# Side-chain swaps in a minibinder for a Thoeris ThsB protein

The target is the Thoeris protein ThsB TIR-like domain-containing protein from Bacillota.

Target sequence: MSKQYHIFISHAWKYDAAYTTLVKWINDSGLNWSNYSVPYHDPIDAKNTKKLKEALTRQINPSSVVIIISGMYAVYSDWIDYEIDEAVRLNKKIIGVKPWGQERVPKKIQDNATKMVGWNSSSVVSAVKELG

Starting binder sequence: GYIKISDYMFFELTVDGEPVVSINDPRIPPMTLEFDEENLTVEEFRRKVEKVFSNPEFKEHISQYSDEEIEKIKEKLIEDFREFLPEYLKKKNQ

Folding the sequences together gives this model.
């Protein structure tokens, strides 16, 4: 029986194409995996910040590796900060994935990512295999 | 916040107030283009787009497209940004 990878991918609705591509790459790689990502729909749930944080923790906890797209820092830094902080607290490996054109990886991601990779299917999949 | 430039292109400010354009078009790899306030121009946007599209590794990701199709994708990105920028600058100065 092949290894099952438990992967949390950070996701915000306006970055859905990037998220979908990462999911497709992992699916196409043939890895046996479970997607622990939390569907995120911006602004309707401002009252439910606590519930969203609880859901993020609940999904990160069983994951073995957390993937963060490093271009997602400006609008919802509190969410990215929370996901990074929880991954660190729960002793999870963090893969940072750089979109093209990015020159300045946010310091929190740079400091806490176990590995930074570019936007490349084989690089992402290799990092999952190494750290997952 | 963010401002929608087009279906796949968004303008954001970092926590430090620096301009960022995020491009999440499913036909191409995602791009994040970073600017200083003094360099937030159509010419700099074009330069950054052209630099990314000229990279051999990026070209491998889009090799399914002809040169003509690639040029149309680039020009659409640039035109959408060109239409956005004056409106943003006008509102910023109000």
């Amino acid at each position: 029986m092949s290894k099952q990878y438990h992967i949390f991918i950070s996701h915000a609705w306006k970055y859905d194409a990037a998220y979908t591509t990462l999911v497709k790459w992992i699916n196409d790689s043939g890895l046996n995996w479970s997607n622990y990502s939390v569907p995120y729909h911006d602004p309707i749930d401002a009252k439910n910040t606590k519930k969203l944080k609880e859901a993020l923790t609940r999904q990160i906890n069983p994951s073995s590796v957390v993937i963060i797209i490093s271009g997602m820092y400006a609008v919802y830094s509190d969410w990215i900060d929370y996901e990074i902080d929880e991954a660190v607290r729960l002793n999870k490996k963090i893969i940072g994935v750089k979109p093209w054109g990015q020159e300045r990886v946010p310091k929190k991601i740079q400091d806490n990512a176990t590995k930074m990779v570019g936007w490349n299917s084989s690089s992402v999949v290799s990092a999952v295999k190494e750290l997952g | 916040g963010y401002i929608k430039i087009s279906d796949y292109m968004f303008f954001e400010l970092t926590v430090d107030g620096e301009p960022v354009v995020s491009i999440n078009d499913p036909r191409i790899p995602p791009m994040t283009l970073e600017f200083d306030e003094e360099n937030l121009t159509v010419e700099e946007f074009r330069r950054k787009v052209e630099k990314v599209f000229s990279n051999p590794e990026f070209k491998e990701h889009i090799s399914q497209y002809s040169d003509e199709e690639i040029e149309k994708i680039k020009e659409k990105l640039i035109e959408d940004f060109r239409e956005f920028l004056p409106e943003y600058l006008k509102k910023k100065n109000q």

All structures and binding outcomes here are computer predictions, and none has been measured.

## Tyr2Asp + Glu34Tyr

In the starting design, the first reference, binder loop residue Tyr2 rests against target Trp13 and Lys14. Binder Glu34, on strand 4, contacts target Gln102 and hydrogen-bonds to the backbone of Glu103 and Arg104, close to Glu103's negative charge.

The variant is computed to be unfavorable. Asp2 forms a salt bridge with target Lys14, while Tyr34 keeps only the Gln102 contact. The lost hydrogen bonds and aromatic packing probably outweigh the new charge pair.

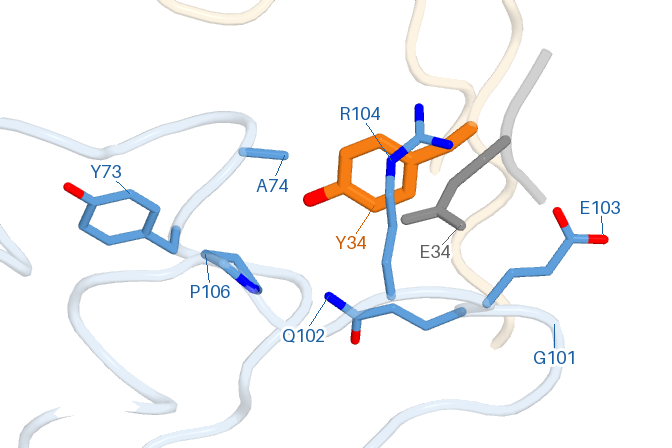
Glu34Tyr near target Gln102, Glu103 and Arg104, with the old side chain gray, the new one orange and target residues blue. Throughout, dashed lines are the polar contacts of just the one model drawn; the discussion ignores those that don't recur across predictions.

## Leu13Phe + Met31Ile

Binder Leu13, on strand 2, grazes target Ala74, and Met31, on strand 4, lies against target Trp100.

Computed to be favorable, this pair becomes the reference. Phe13 brushes target Ala74 and Val75, and Ile31 still meets Trp100. The contacts hardly explain the gain, though β-branched isoleucine may help hold the strand in shape.

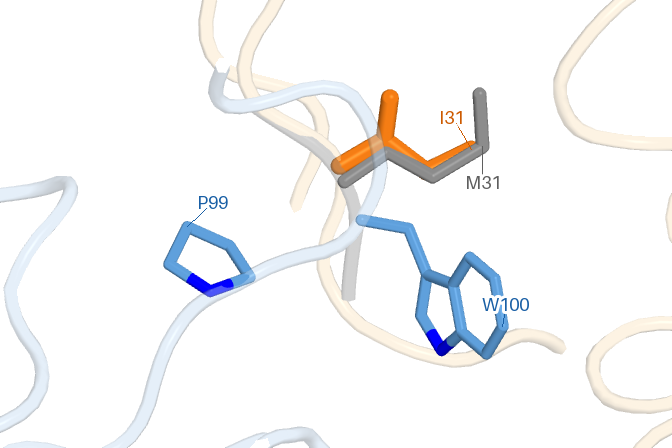
Met31Ile beside target Pro99 and Trp100.

## Thr32Tyr + Val52Arg

On binder strand 4, Thr32 contacts target Pro99 and pairs its backbone with those of Trp100 and Gln102. Binder Val52, in helix 1, leans on target Trp100.

The result is computed to be strongly unfavorable, and the binder cannot be placed reliably. A long, charged arginine may fit poorly beside the tryptophan, but without dependable contacts neither swap can be singled out.

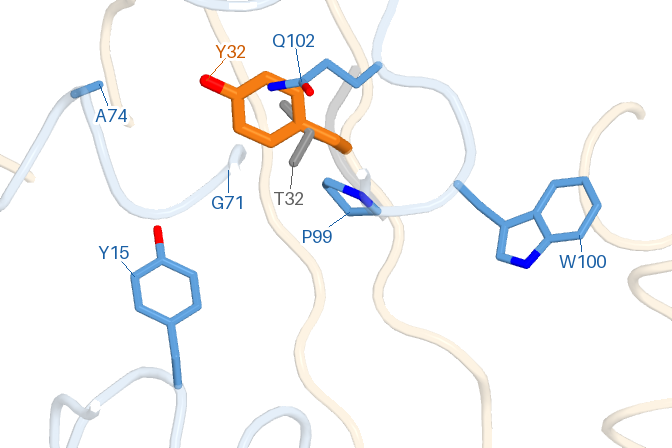
Thr32Tyr with target Gly71, Pro99, Trp100 and Gln102.

## Gly1Glu + Pro30Leu

The binder's terminal Gly1 just reaches target Val75. Its Pro30, in the loop before strand 4, nestles among target Ala18, Pro99 and Trp119 and shares a backbone hydrogen bond with Trp100.

These swaps are computed to be unfavorable. Glu1 stays peripheral, and Leu30 loses Ala18. Binder Glu57 and His61 also lose their hydrogen bonds to target Asn120 and Trp119, suggesting that the compact proline helps seat this side of the interface.

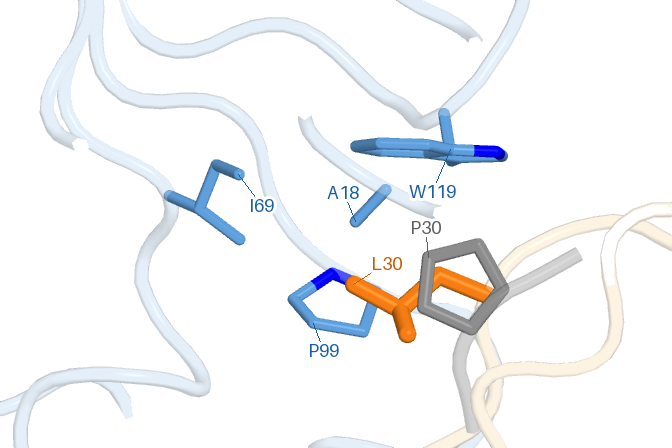
Pro30Leu among target Ala18, Ile69, Pro99 and Trp119.

## Gly1Leu + Ile31Trp

Binder Gly1 sits at the fringe of target Val75, while Ile31 presses against target Trp100.

Here the effect is computed to be highly unfavorable. Leu1 finds no lasting partner. Trp31 still meets Trp100, but hydrogen bonds from binder Thr32 to target Gln102 and from binder Glu57 to target Asn120 disappear. The bulky indole plausibly pushes its neighbors out of position.

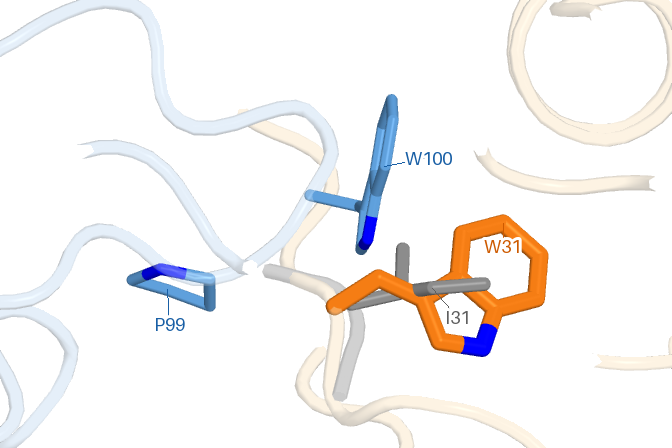
Ile31Trp next to target Pro99 and Trp100.

## Val15Glu + Glu34Asn

Binder loop residue Val15 skims target Ala74. Binder Glu34 bonds to the backbone of target Arg104, with the like-charged Glu103 nearby.

The combination is computed to be favorable, and both swaps carry forward. Asn34 lies against target Glu103 and Arg104 and bonds to their backbone, while Glu15 only grazes target Lys107. Binder Glu18 gains a salt bridge to Arg104. A neutral amide likely helps by offering hydrogen bonds without repulsion, although its share is not isolated.

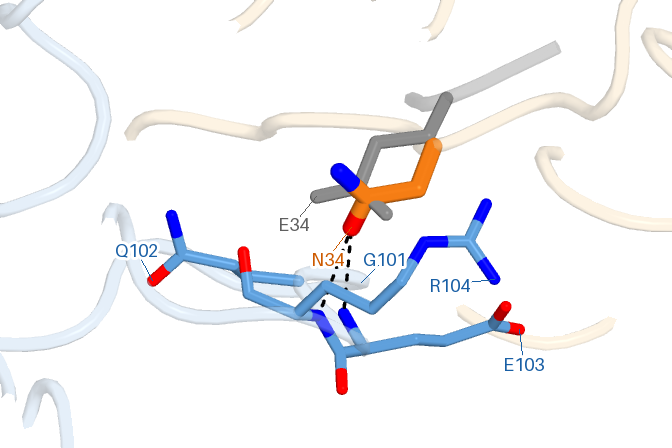
Glu34Asn along target Gly101, Gln102, Glu103 and Arg104.

## Asn24Glu + Asn34Glu

Both binder amides become acids: loop residue Asn24, which rests on target Tyr15, and Asn34, which holds the backbone of target Glu103 and Arg104.

This change is computed to be unfavorable. Both glutamates keep those contacts, but Glu34 again brings negative charge near Glu103, and binder Glu18 loses its bridge to Arg104. Since the hydrogen bonds survive, repulsion is a reasonable explanation.

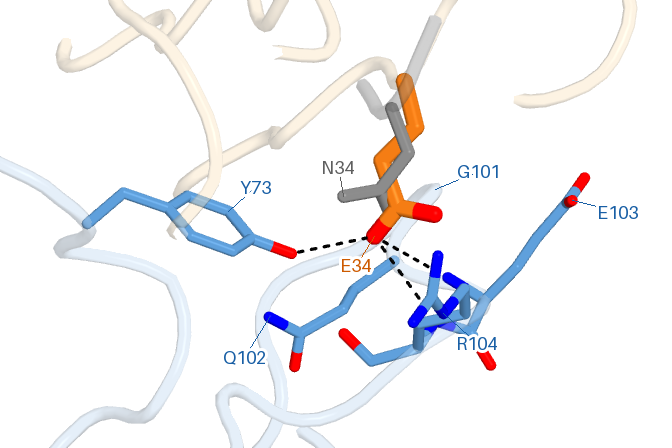
Asn34Glu near target Gln102, Glu103 and Arg104.

## Ser22Arg + Pro30Met

Ser22, on binder strand 3, makes glancing contact with target Gly71. Binder Pro30 fits against target Ala18, Pro99 and Trp119.

Together the swaps are computed to be strongly unfavorable. Arg22 only brushes target Gly71 and Met72. Met30 keeps the backbone bond to target Trp100 but loses Trp119, as do binder Pro29 and His61. Proline again appears to organize this patch, though the arginine may add to the cost.

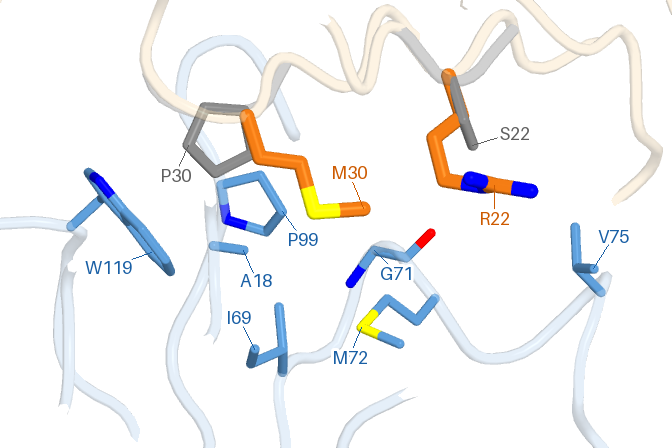
Pro30Met and Ser22Arg with target Ala18, Gly71, Met72, Pro99 and Trp119.

## Ile31Val + Phe58His

Binder Ile31 and Phe58, the latter in helix 2, both flank target Trp100.

The pair is computed to be unfavorable. Both new residues still touch the tryptophan, and His58 hydrogen-bonds to it, but its surroundings shift: binder His61 and Ile62 make contact as Asn55 and Glu57 let go. A smaller aliphatic group and a more polar ring probably enclose the indole less well.

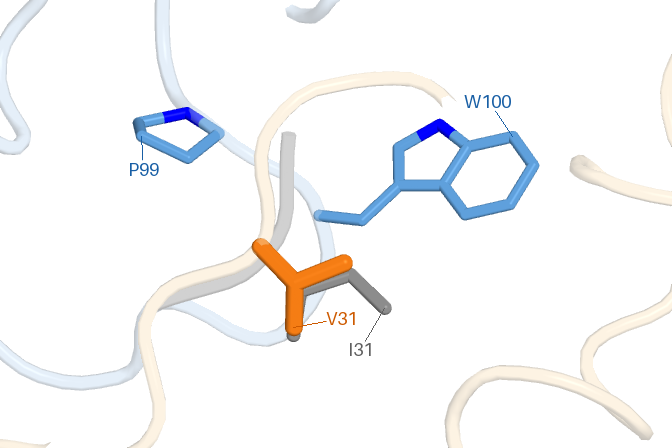
Ile31Val beside target Pro99 and Trp100.

## Thr32Ala + Asn34Trp

Along binder strand 4, Thr32 lies against target Pro99 and Gln102, and Asn34 bonds to the backbone of target Glu103 and Arg104.

Replacing both is computed to be unfavorable. Ala32 preserves the backbone pairing but no longer rests against Gln102. Trp34 spreads over target Gln102, Arg104, Val105 and Pro106 without asparagine's hydrogen bonds. Broader coverage seems a poor substitute for matched polar groups here.

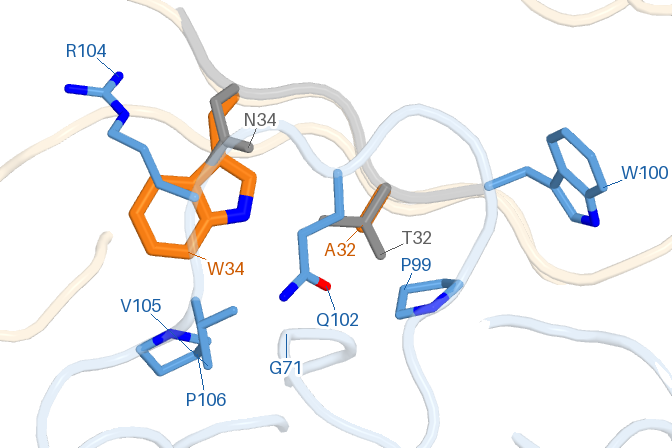
Thr32Ala and Asn34Trp with target Pro99, Trp100, Gln102, Arg104 and Pro106.

## Phe35Gln + Glu57His

Binder loop residue Phe35 hydrogen-bonds through its backbone to target Arg104. Glu57, in binder helix 2, touches target Trp100 and bonds to Asn120.

This variant is computed to be highly unfavorable, with no trustworthy bound arrangement from which to read contacts. One possibility is that the phenyl ring supports the binder's own structure in a way that polar glutamine cannot.

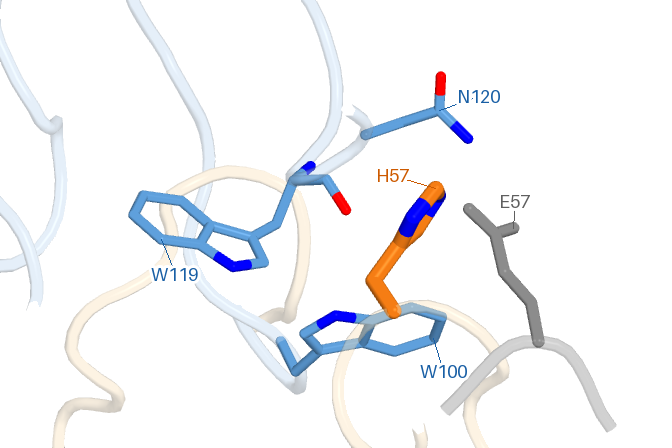
Glu57His, laid onto the reference's pose, with target Trp100, Trp119 and Asn120.

## Asp36Tyr + Val52Ser

Asp36, in the binder loop after strand 4, forms a salt bridge with target Arg104. Binder Val52 offers a nonpolar surface to target Trp100.

The outcome is computed to be unfavorable. Tyr36 trades the salt bridge for a hydrogen bond and packing with Arg104, while Ser52 scarcely reaches target Trp100 and Gly101. Thinner hydrophobic cover on the tryptophan is a likely cost, and the lost charge may contribute.

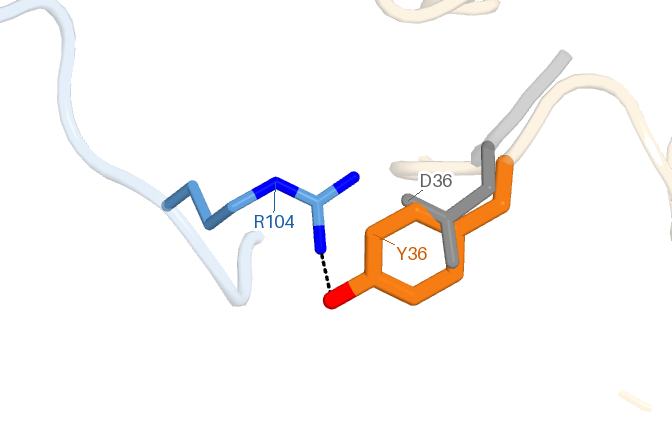
Asp36Tyr beside target Arg104.

## Asp36Glu + Glu57Met

Binder Asp36 pairs with target Arg104, and binder Glu57 engages target Trp100 and Asn120.

The swaps are computed to be about neutral, so the reference stands. Glu36 has no persistent contact, and Met57 stays on Trp100 without bonding to Asn120. Both lost polar links appear dispensable, perhaps because water competes for them.

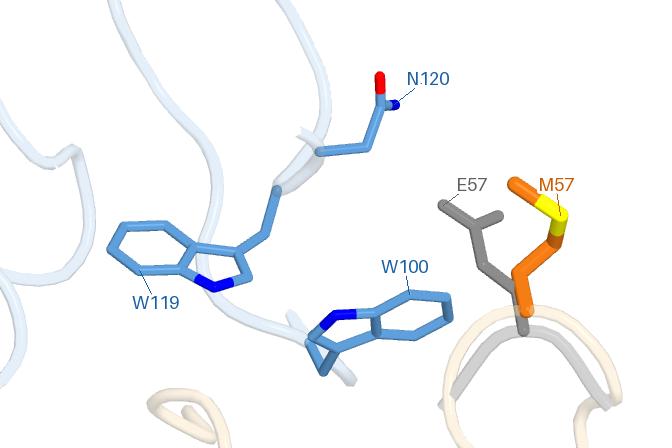
Glu57Met near target Trp100, Trp119 and Asn120.

## Asn34Ala + Glu57Ser

Both binder side chains are shortened: Asn34, bonded to the backbone of target Glu103 and Arg104, and Glu57, which meets target Trp100 and Asn120.

Trimming them is computed to be unfavorable. Ser57 retains only Trp100. Ala34 loses hold of the target, and binder Phe35 and Asp36 release Arg104. Because losing the Asn120 bond is tolerated in the preceding variant, position 34 is the likelier cause.

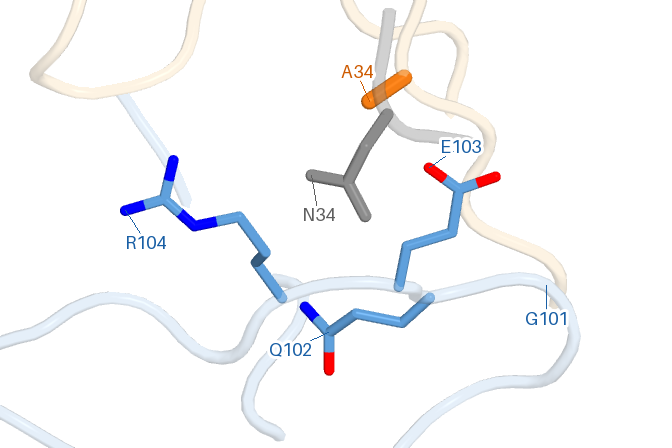
Asn34Ala along target Gly101, Gln102, Glu103 and Arg104.

## Asn55Phe + His61Glu

Binder loop residue Asn55 borders target Trp100. His61, in binder helix 2, touches target Trp25 and hydrogen-bonds to the backbone of Trp119.

Against the reference, this pair is computed to be unfavorable. Phe55 keeps the Trp100 contact, but Glu61 disengages, and binder Pro29 and Glu57 lose target Trp119 and Asn120, respectively. A carboxylate may suit this aromatic patch poorly, and it cannot donate a hydrogen bond as histidine can.

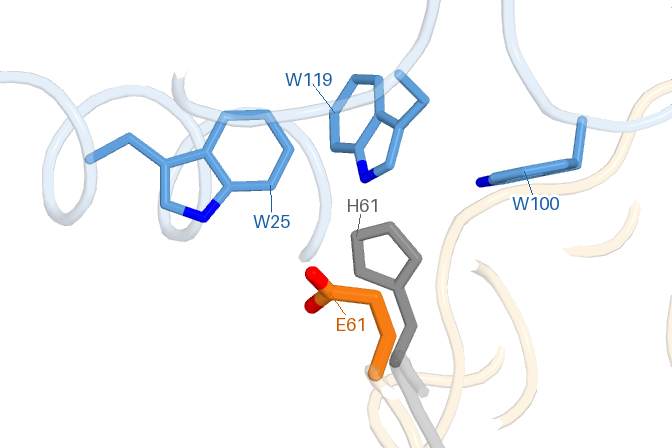
His61Glu among target Trp25, Trp100 and Trp119.

## Asn34Arg + Phe35Trp

Binder Asn34 bonds to the main chain of target Glu103 and Arg104, and the backbone of its neighbor Phe35 also bonds to Arg104.

The variant is computed to be strongly unfavorable. Arg34 sets its positive charge against Arg104, and Trp35 makes no stable contact. Salt bridges from binder Asp36 and Lys48 to target Arg104 and Glu103 vanish too. Repulsion and added bulk probably combine to loosen the hold on this loop.

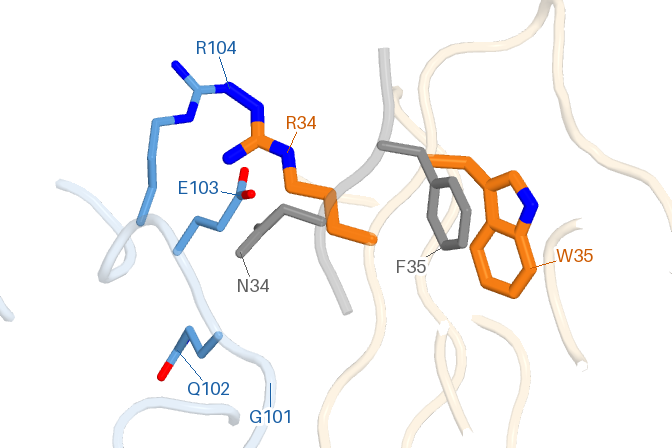
Asn34Arg and Phe35Trp near target Gln102, Glu103 and Arg104.

## Thr14Asp + His61Gln

Thr14, on binder strand 2, has no regular partner on the target. Binder His61 contacts target Trp25 and the backbone of Trp119.

These swaps are computed to be favorable and enter the reference. Asp14 forms a salt bridge with target Arg104 as binder Glu18 gives up its own. Gln61 keeps the Trp119 bond and adds packing and a hydrogen bond with target Trp100. Either a better-placed acid or fuller contact with the tryptophan could explain the gain.

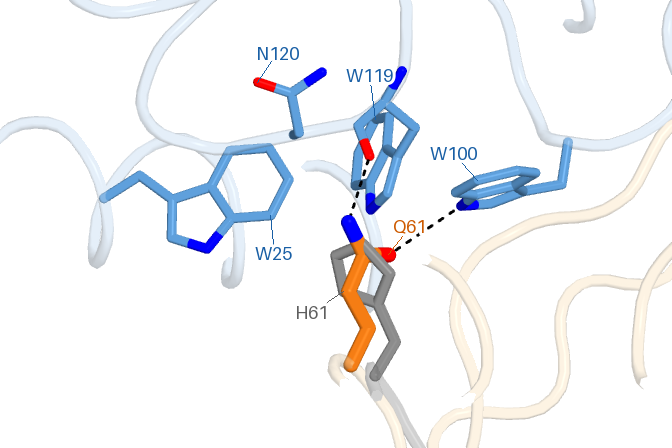
His61Gln with target Trp25, Trp100, Trp119 and Asn120.

## Phe10Tyr + Asp36Asn

Phe10, on binder strand 2, lies across target Trp13 and Lys14. Binder Asp36 pairs with target Arg104.

The computed result is essentially unchanged, and neither swap is kept. Tyr10 makes the same contacts, while Asn36 loses the arginine. The extra hydroxyl seems tolerated, and the salt bridge from position 36 again looks optional.

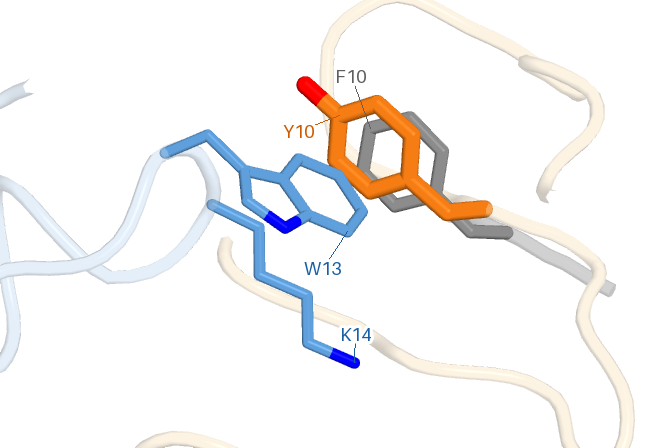
Phe10Tyr beside target Trp13 and Lys14.

## Thr32Tyr + Phe35Tyr

Binder Thr32 contacts target Pro99 and Gln102 within the backbone pairing, and the main chain of binder Phe35 bonds to target Arg104.

Computed to be roughly neutral, this variant leaves the reference in place. Both tyrosines keep the backbone bonds, and Tyr32 also reaches target Gly71. Binder Glu12 exchanges its bridge to target Lys14 for a bond to the backbone of Ala74. Tyrosine can evidently fit at position 32, which points to Val52Arg as the main problem in Thr32Tyr + Val52Arg, although the backgrounds differ.

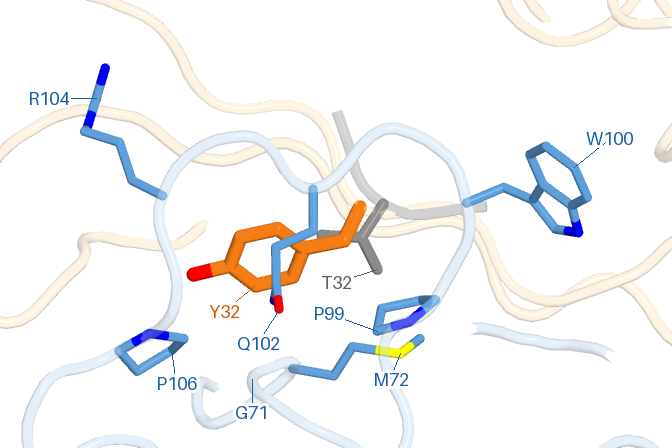
Thr32Tyr among target Gly71, Pro99, Trp100 and Gln102.

## Leu13Phe + Thr14Asp + Val15Glu + Met31Ile + Glu34Asn + His61Gln

The best design of the series carries these swaps, and its binding is computed to be far more favorable than that of the start, with a confidently predicted interface.

Final binder sequence: GYIKISDYMFFEFDEDGEPVVSINDPRIPPITLNFDEENLTVEEFRRKVEKVFSNPEFKEQISQYSDEEIEKIKEKLIEDFREFLPEYLKKKNQ

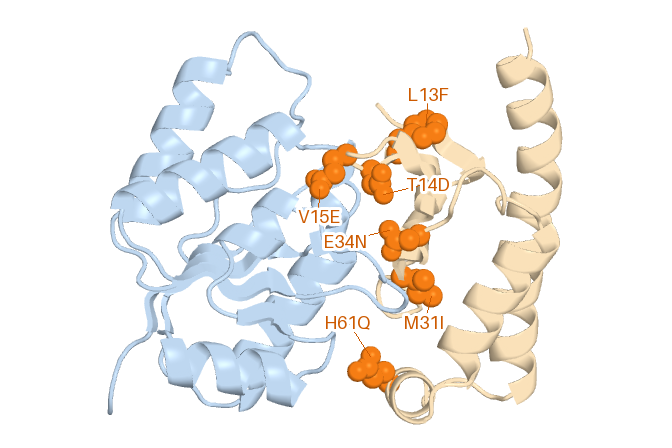
The whole final complex, with the target pale blue, the binder pale orange and side chains that differ from the start as orange spheres.

## What this target wants from a binder

The predictions favor a binder strand laid along the target loop from Pro99 to Arg104, with backbone hydrogen bonds from binder positions 30, 32 and 35. Proline is preferred at 30, where it also meets target Ala18 and Trp119. Position 32 accepts threonine or tyrosine, and 35 accepts phenylalanine or tyrosine.

Target Trp100 is the center of the packing. The favored binder surrounds it with hydrophobic Ile31, Val52 and Phe58, bordered by Asn55, glutamate or methionine at 57, and Gln61, whose neutral amide links Trp100 with the Trp119 backbone. Variants with tryptophan or valine at 31, polar or charged residues at 52, histidine at 58 or glutamate at 61 all rank lower.

Beside the oppositely charged target Glu103 and Arg104, the predictions favor a small, neutral hydrogen-bonding residue, asparagine, at binder position 34. Charged, aromatic and very short side chains are best avoided there. Charges fit better nearby, with binder Asp14 facing Arg104 and Lys48 facing Glu103, while the acid at 36 appears optional. Elsewhere, the favored design keeps aromatic residues at binder positions 2 and 10 against target Trp13. Because every variant changes a pair of residues, these single-position preferences remain inferences.